The target is an LNS2/PITP domain-containing protein.

Target sequence: MRSVLILLAALCCSGCSTLANEFVDAPMDHAKAVVFDIDGTLTPTPLSIWSVREAAAETVQHFANQGFTIFYVTARIPLFQWQIPGWLESNNFPTGNLYLTQNSEDRSDHARFKTRILNQLIEHGWVIERAFGDSSSDFKAYSAANLTQEQVFALLRQGSDQCQPGVWARCLTSWLEYLNAVNP

Starting binder: MSRAERFAARAAELRERYRAIFDYPERNRDGSPASPEEQVDLREIGMALFVIENPPEENPERHREALRRVLALAERRGFREIADLLREVLGL

The predicted pose of the binder on its target:
């Protein structure tokens, strides 16, 4: 049903975003949330959009099982935004809320786009306890949305010796490192 | 080697040649810092090569339409060999 609705809605606005961003109020007793970037964070590299980082789905599911609401916030280019919902489902990612760039302004400044999404989530009562990304634009957005260093985790890019600059608690070499450190 | 296989091989070679730029488009191919708009364009060009190398089964006309749009980007950003490949893939 969701995929059928996406296709029908996208046909009404061809060339725009695949999905409209929807903001719902946090329920009072279930307001804790976690934010995940996708490209380079859940995928091995930004271009490997058909692949999954080892243990990425398990990690996101770990948060869902603890009662966190999952937010996927991505600056994925419009060319392949339609692919994301099916990719999440096929790779056993928890059903979550997906936030996409909506226009050329969003696409021209990824940090500003993500800051706006995060501020809107917070305005709707969500408490973002953890956030993950691989790019300095992610970390800039997380800081601008008033997340503390301890709440932010960076994923090491393939072939790099260190994570991209930003305010983060730890540079993770893998999702397994995170799972092992959190659930020893 | 089939025509599709030749296109894929050329796309893979071009993607590898420009991997540092397309994977993380912080700099243009001349080494200058990429503006936010340039970074988006570079990522779109790199993804077009990925599609040619790894064509998805679904929505072929949607992908061709997207490749047409990327052709203009490749021309504007001076990626002549990538634009040439795109024209051949599109039958132009």
């Amino acid at each position: 049903m969701r995929s059928v609705l996406i296709l029908l809605a996208a046909l009404c606005c061809s060339g725009c975003s695949t999905l409209a961003n929807e903001f719902v109020d946090a329920p009072m007793d279930h307001a804790k949330a976690v934010v995940f970037d996708i490209d380079g964070t859940l995928t091995p590299t930004p271009l490997s959009i058909w692949s999954v980082r080892e243990a990425a789905a398990e990690t996101v599911q770990h948060f869902a099982n603890q009662g966190f609401t999952i937010f996927y916030v991505t600056a994925r280019i419009p060319l392949f935004q339609w692919q994301i919902p099916g990719w999440l489902e096929s790779n056993n990612f928890p059903t979550g809320n997906l936030y996409l760039t909506q226009n050329s302004e969003d696409r021209s400044d990824h940090a500003r786009f993500k800051t706006r999404i995060l501020n809107q989530l917070i305005e709707h009562g969500w408490v973002i306890e953890r956030a993950f990304g691989d790019s300095s634009s992610d970390f800039k957005a997380y800081s601008a949305a008033n997340l503390t260093q301890e709440q932010v985790f960076a994923l090491l890019r393939q072939g790099s010796d260190q994570c991209q600059p930003g305010v983060w608690a730890r540079c993770l070499t893998s999702w397994l490192e995170y799972l092992n450190a959190v659930n020893p | 080697m089939s025509r599709a296989e030749r296109f894929a091989a050329r796309a893979a070679e071009l993607r590898e040649r420009y991997r540092a730029i397309f994977d993380y488009p912080e700099r243009n191919r001349d080494g200058s810092p990429a503006s936010p708009e340039e970074q988006v364009d570079l990522r779109e060009i790199g993804m077009a090569l990925f599609v040619i190398e790894n064509p998805p089964e679904e929505n072929p006309e949607r992908h061709r339409e997207a490749l047409r749009r990327v052709l203009a980007l490749a021309e504007r950003r001076g990626f002549r060999e990538i634009a040439d490949l795109l024209r051949e893939v599109l039958g132009l």

All structures and binding changes described here come from a computational model that evaluates predicted interfaces; none is measured.

Problem: How does D23E, in the binder's first helix, compare with the starting design?

Solution: It is predicted to bind much more tightly. D23 only grazes target P46 and L47, whereas E23 rests against target T45 and L47. Glutamate keeps the charge and adds a methylene, which probably supplies the reach this target loop requires. Elsewhere, binder V51 gains contact with target W50, and binder N54 forms a backbone hydrogen bond to the same residue. This candidate becomes the reference, the best design so far, on which further substitutions are made.

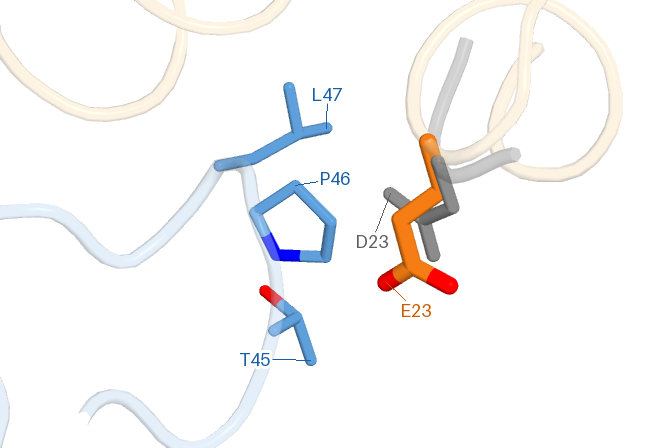
D23E beside target T45, P46 and L47, with the old side chain in gray, the new one in orange and target residues in blue. Only one of the repeated predictions is pictured each time, with dashes for its possible hydrogen bonds; some don't hold up in repeat predictions, and the text doesn't count them.

Problem: What happens when V51F puts an aromatic ring on the binder's second helix?

Solution: The calculation strongly disfavors it. In the reference, V51 lies against target W50 and F80; with phenylalanine, the binder cannot be placed reliably. Aromatic neighbors often suit another ring, but this spot may need a more compact nonpolar group. V51 stays.

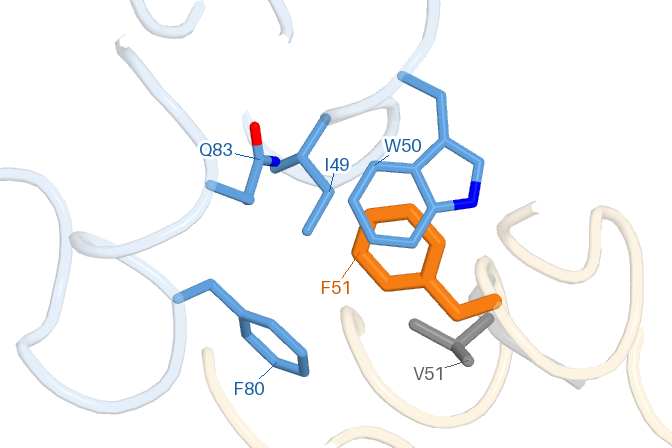
V51F laid onto the reference pose, with target I49, W50, F80 and Q83.

Problem: How does M47W, also on the second helix, fare?

Solution: Predicted binding is much weaker. M47 touches target L47, I49, I77 and F80. Tryptophan keeps these partners and adds target R76, but the binder shifts. Binder E23 gains a hydrogen bond to target T45, and binder E26 a salt bridge with target R157. Meanwhile, binder P36 leaves target S108, and binder V51 and N54 lose their hold on target W50. The rigid ring seems to fit only by displacing contacts that matter more than those it brings, so M47 is retained.

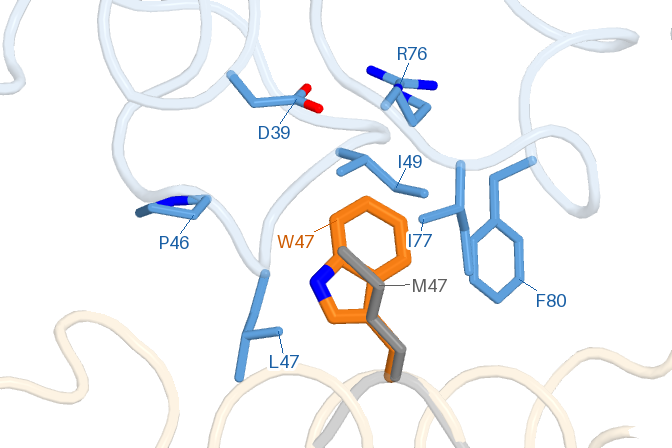
M47W with the reference binder laid onto the new pose, among target residues including L47, I49, R76, I77 and F80.

Problem: What does Y24V do in the loop after the binder's first helix?

Solution: This candidate is predicted to bind more weakly. Y24 leans on target P46 and R157 and hydrogen-bonds to target D134 and R157. Valine, whose short side chain cannot form hydrogen bonds, merely brushes R157. The likely cost is giving up those interactions with a charged patch and offering nothing in return. The reference stands.

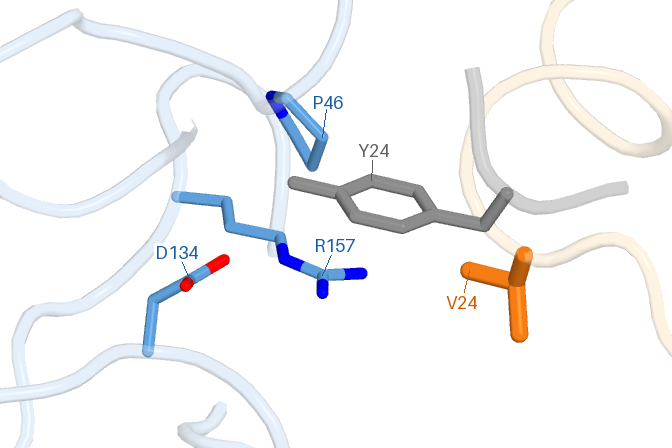
Y24V with target P46, D134 and R157.

Problem: Where does R15W, on the first helix, rank against the reference?

Solution: Far below it in predicted binding. R15 lies against target L47, plausibly using the hydrocarbon stretch of its flexible side chain. The tryptophan candidate yields no trustworthy arrangement of the complex, so its contacts cannot explain the loss, though a broad, stiff ring may be hard to accommodate here. Arginine is kept.

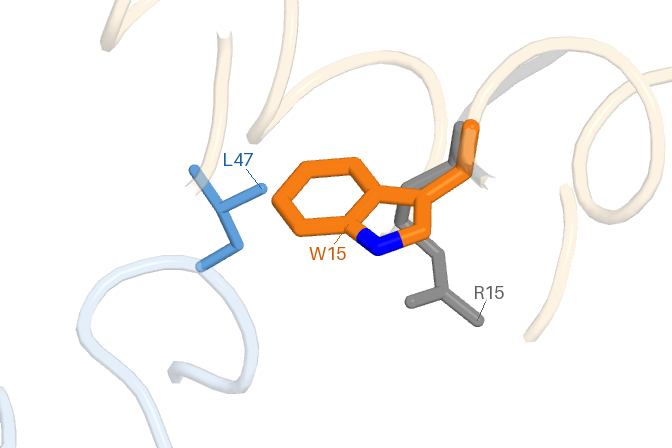
R15W superimposed on the reference pose, next to target L47.

Problem: N59W changes the loop leading into the binder's third helix. What is the result?

Solution: The substitution is heavily disfavored by the calculation. N59 touches target W82, and although two tryptophans can stack in principle, the model finds no dependable binding position for this candidate. The loop may rely on a small polar residue, and N59 remains.

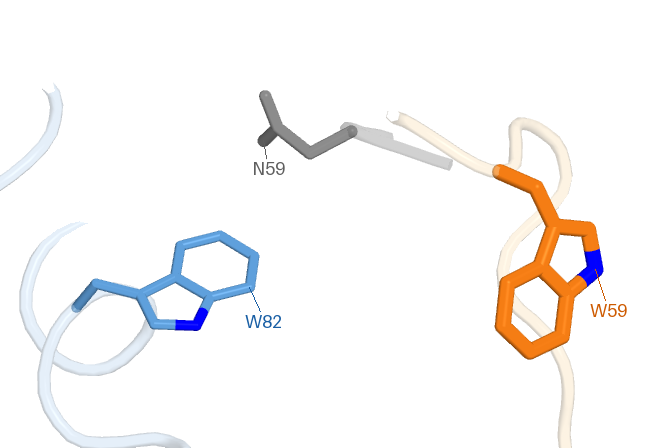
N59W laid onto the reference pose, beside target W82.

Problem: Back on the second helix, what is the effect of M47Y?

Solution: Much weaker binding is predicted. Methionine nestles among target L47, I49, I77 and F80, while the tyrosine candidate's placement is uncertain. Taken with M47W, this suggests that the nonpolar cluster suits a slender, bendable chain better than a large ring. The reference keeps M47.

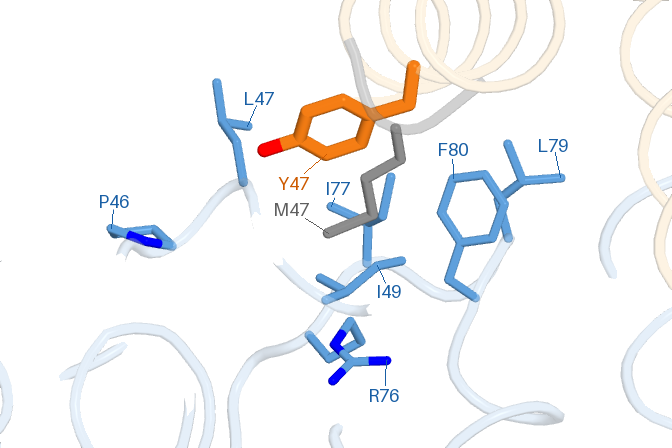
M47Y among target residues including L47, I49, I77 and F80.

Problem: How does the binder respond to N59L, which puts an aliphatic side chain in the loop before the third helix?

Solution: It is expected to bind far more weakly. Asparagine's contact with target W82 gives way to a complex too uncertain to interpret. Leucine is close to asparagine in size, so bulk alone is unlikely to explain both this result and N59W. Both remove a polar amide, which may help shape the loop. N59 is again retained.

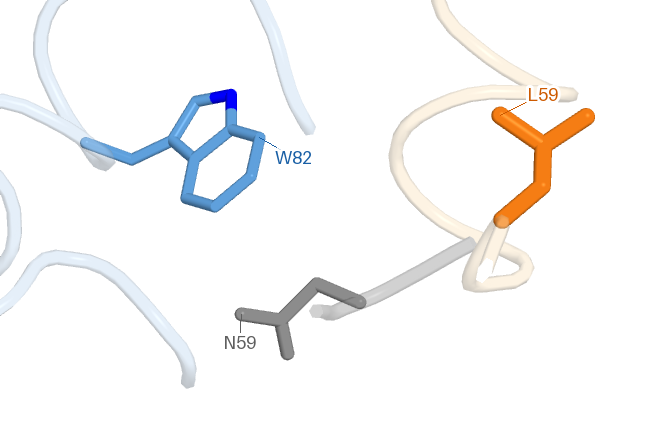
N59L placed on the reference pose, with target W82.

Problem: What follows when F50L trades a ring for a branched chain on the second helix?

Solution: The calculation disfavors it by a wide margin. F50 spans target L47, S48, I49 and W50, whereas leucine reaches only L47. The binder also moves, separating its P36 from target S108 and its V51 and N54 from target W50. Being nonpolar is evidently not enough: the broad ring probably seats the binder along this loop. F50 stays.

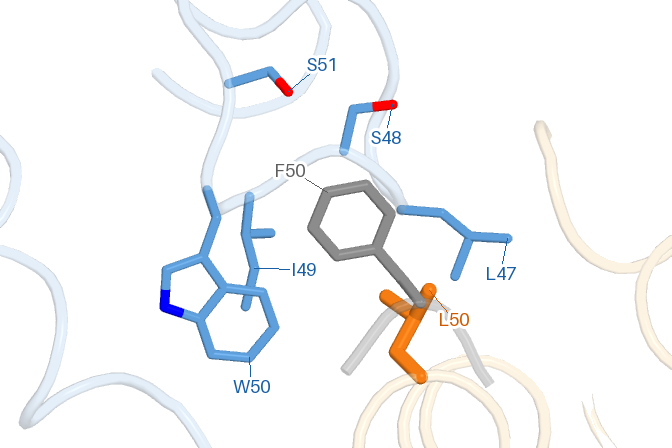
F50L against target L47, S48, I49, W50 and S51.

Problem: E44D shortens an acidic side chain on the second helix. How does it compare?

Solution: Modelled binding is weaker. Both glutamate and aspartate contact target I77 and L79, so the contacts do not explain the difference. Aspartate's lower tendency to form helices is one possible cause. The reference is unchanged.

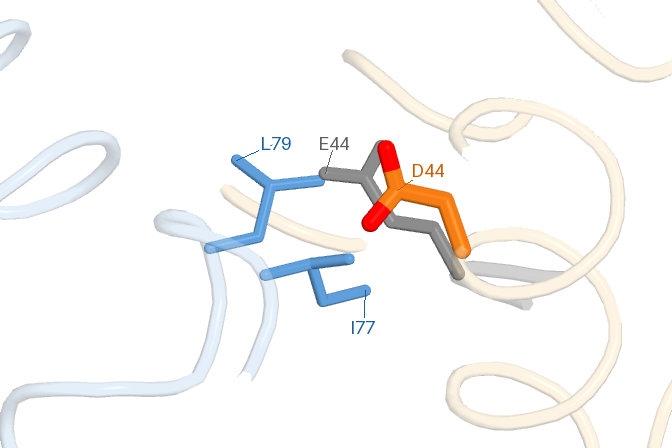
E44D with target I77 and L79.

Problem: What happens when Y24D places an acid in the loop after the first helix?

Solution: The candidate is favored by the calculation. Tyrosine's packing against target P46 and R157 and its hydrogen bonds to target D134 and R157 are replaced by a salt bridge with R157 and a hydrogen bond to target Q164. Binder R19 also gains a hydrogen bond to the backbone of target Q158 and contact with target G159, while binder E23 leaves target T45. Unlike valine, aspartate appears to more than repay the loss of the ring by complementing the target's positive charge. The reference now carries D23E and Y24D.

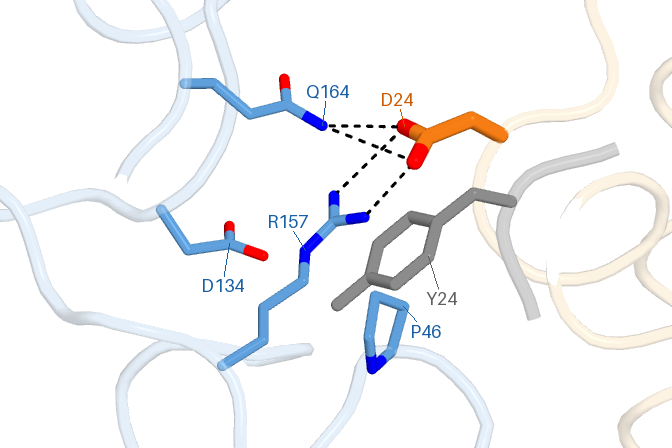
Y24D with target P46, D134, R157 and Q164.

Problem: How does V51K, adding a positive charge to the second helix, fare against this reference?

Solution: Predicted binding falls sharply. Valine sits against target W50 and F80, but with lysine the model cannot settle on how the proteins meet. Burying a charge there is probably costly, and lysine, like phenylalanine, may simply be too large. V51 is kept.

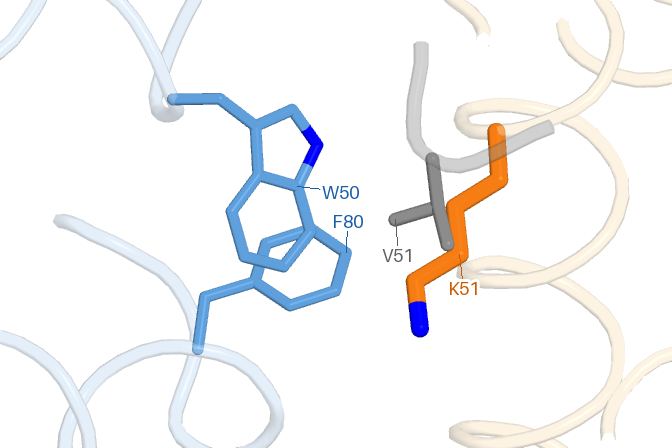
V51K beside target W50 and F80.

Problem: What does A66I do on the binder's third helix?

Solution: It is predicted to bind more tightly. Isoleucine touches the same target residues as alanine, L79 and F80, so the gain may come from covering their nonpolar surfaces more fully. It comes even though binder R19 loses its links to target Q158 and G159, and binder M47 loses a contact with target R76. A66I joins D23E and Y24D in the reference.

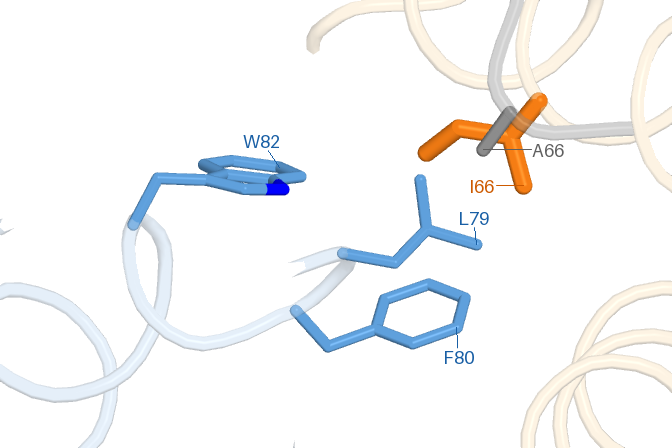
A66I with target L79, F80 and W82.

Problem: G46S adds a small polar side chain to the second helix. What is the outcome?

Solution: This substitution is strongly disfavored in the calculation. G46 makes only glancing contact with target L47, and the serine candidate has no reliably modelled position. The cause is therefore unclear, though there may be little room for a side chain, either against the target or within the binder. Glycine remains.

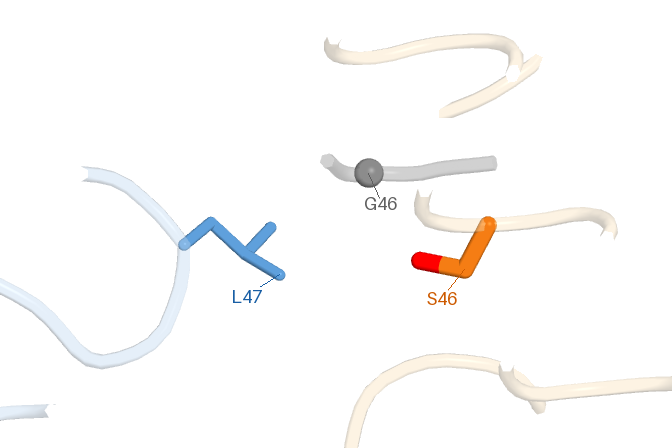
G46S next to target L47.

Problem: How does R15L, on the first helix, compare with the reference?

Solution: Weaker binding is expected. Arginine rests against target L47, which leucine only skims. New contacts from binder R19 to target G159 and from binder N59 to target W82 do not compensate. Together with R15W, this suggests that flexible reach matters more here than greater hydrophobicity. R15 is retained.

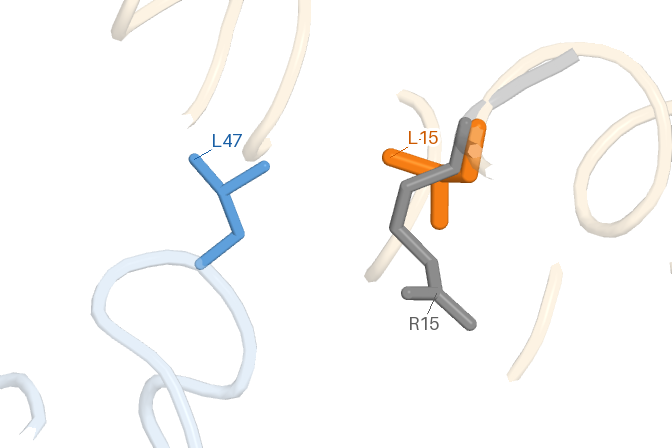
R15L next to target L47.

The best design overall combines D23E, Y24D and A66I and is predicted to bind much more tightly than the start, with a confidently modelled interface.

Final sequence: MSRAERFAARAAELRERYRAIFEDPERNRDGSPASPEEQVDLREIGMALFVIENPPEENPERHREILRRVLALAERRGFREIADLLREVLGL

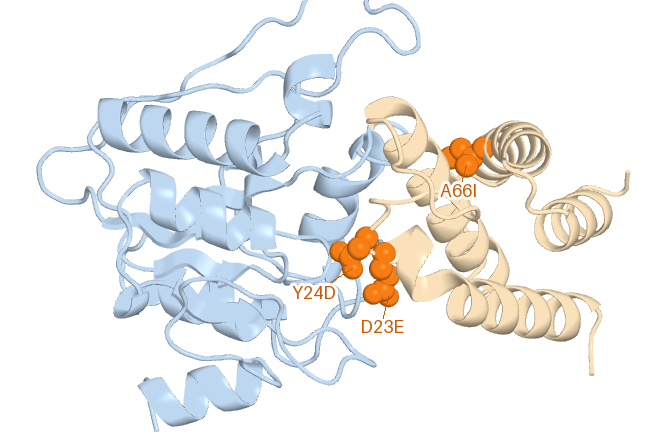
The whole final complex, with the target in pale blue, the binder in pale orange and side chains that differ from the start as orange spheres.

For this target, the predictions favor a closely fitted nonpolar center. On the binder, that means flexible M47 among target L47, I49, I77 and F80; aromatic F50 along target residues 47 to 50; compact V51 against target W50 and F80; and I66, larger than the original alanine, against target L79 and F80. Beside this center, they favor two acids: binder E23, long enough to meet target P46 and L47, and binder D24, hydrogen-bonded to target Q164. Both form salt bridges with target R157 in the final model.

The predictions also favor keeping the binder's long R15 and E44, tiny G46 and polar N59. They argue against large rings at binder positions 15, 47 and 51, lysine at 51, leucine at 50, valine at 24 and hydrophobic replacements at 59. Extra contacts are not a benefit in themselves: both candidates that shift the binder and loosen its grip on target W50 and S108 are predicted to bind far more weakly.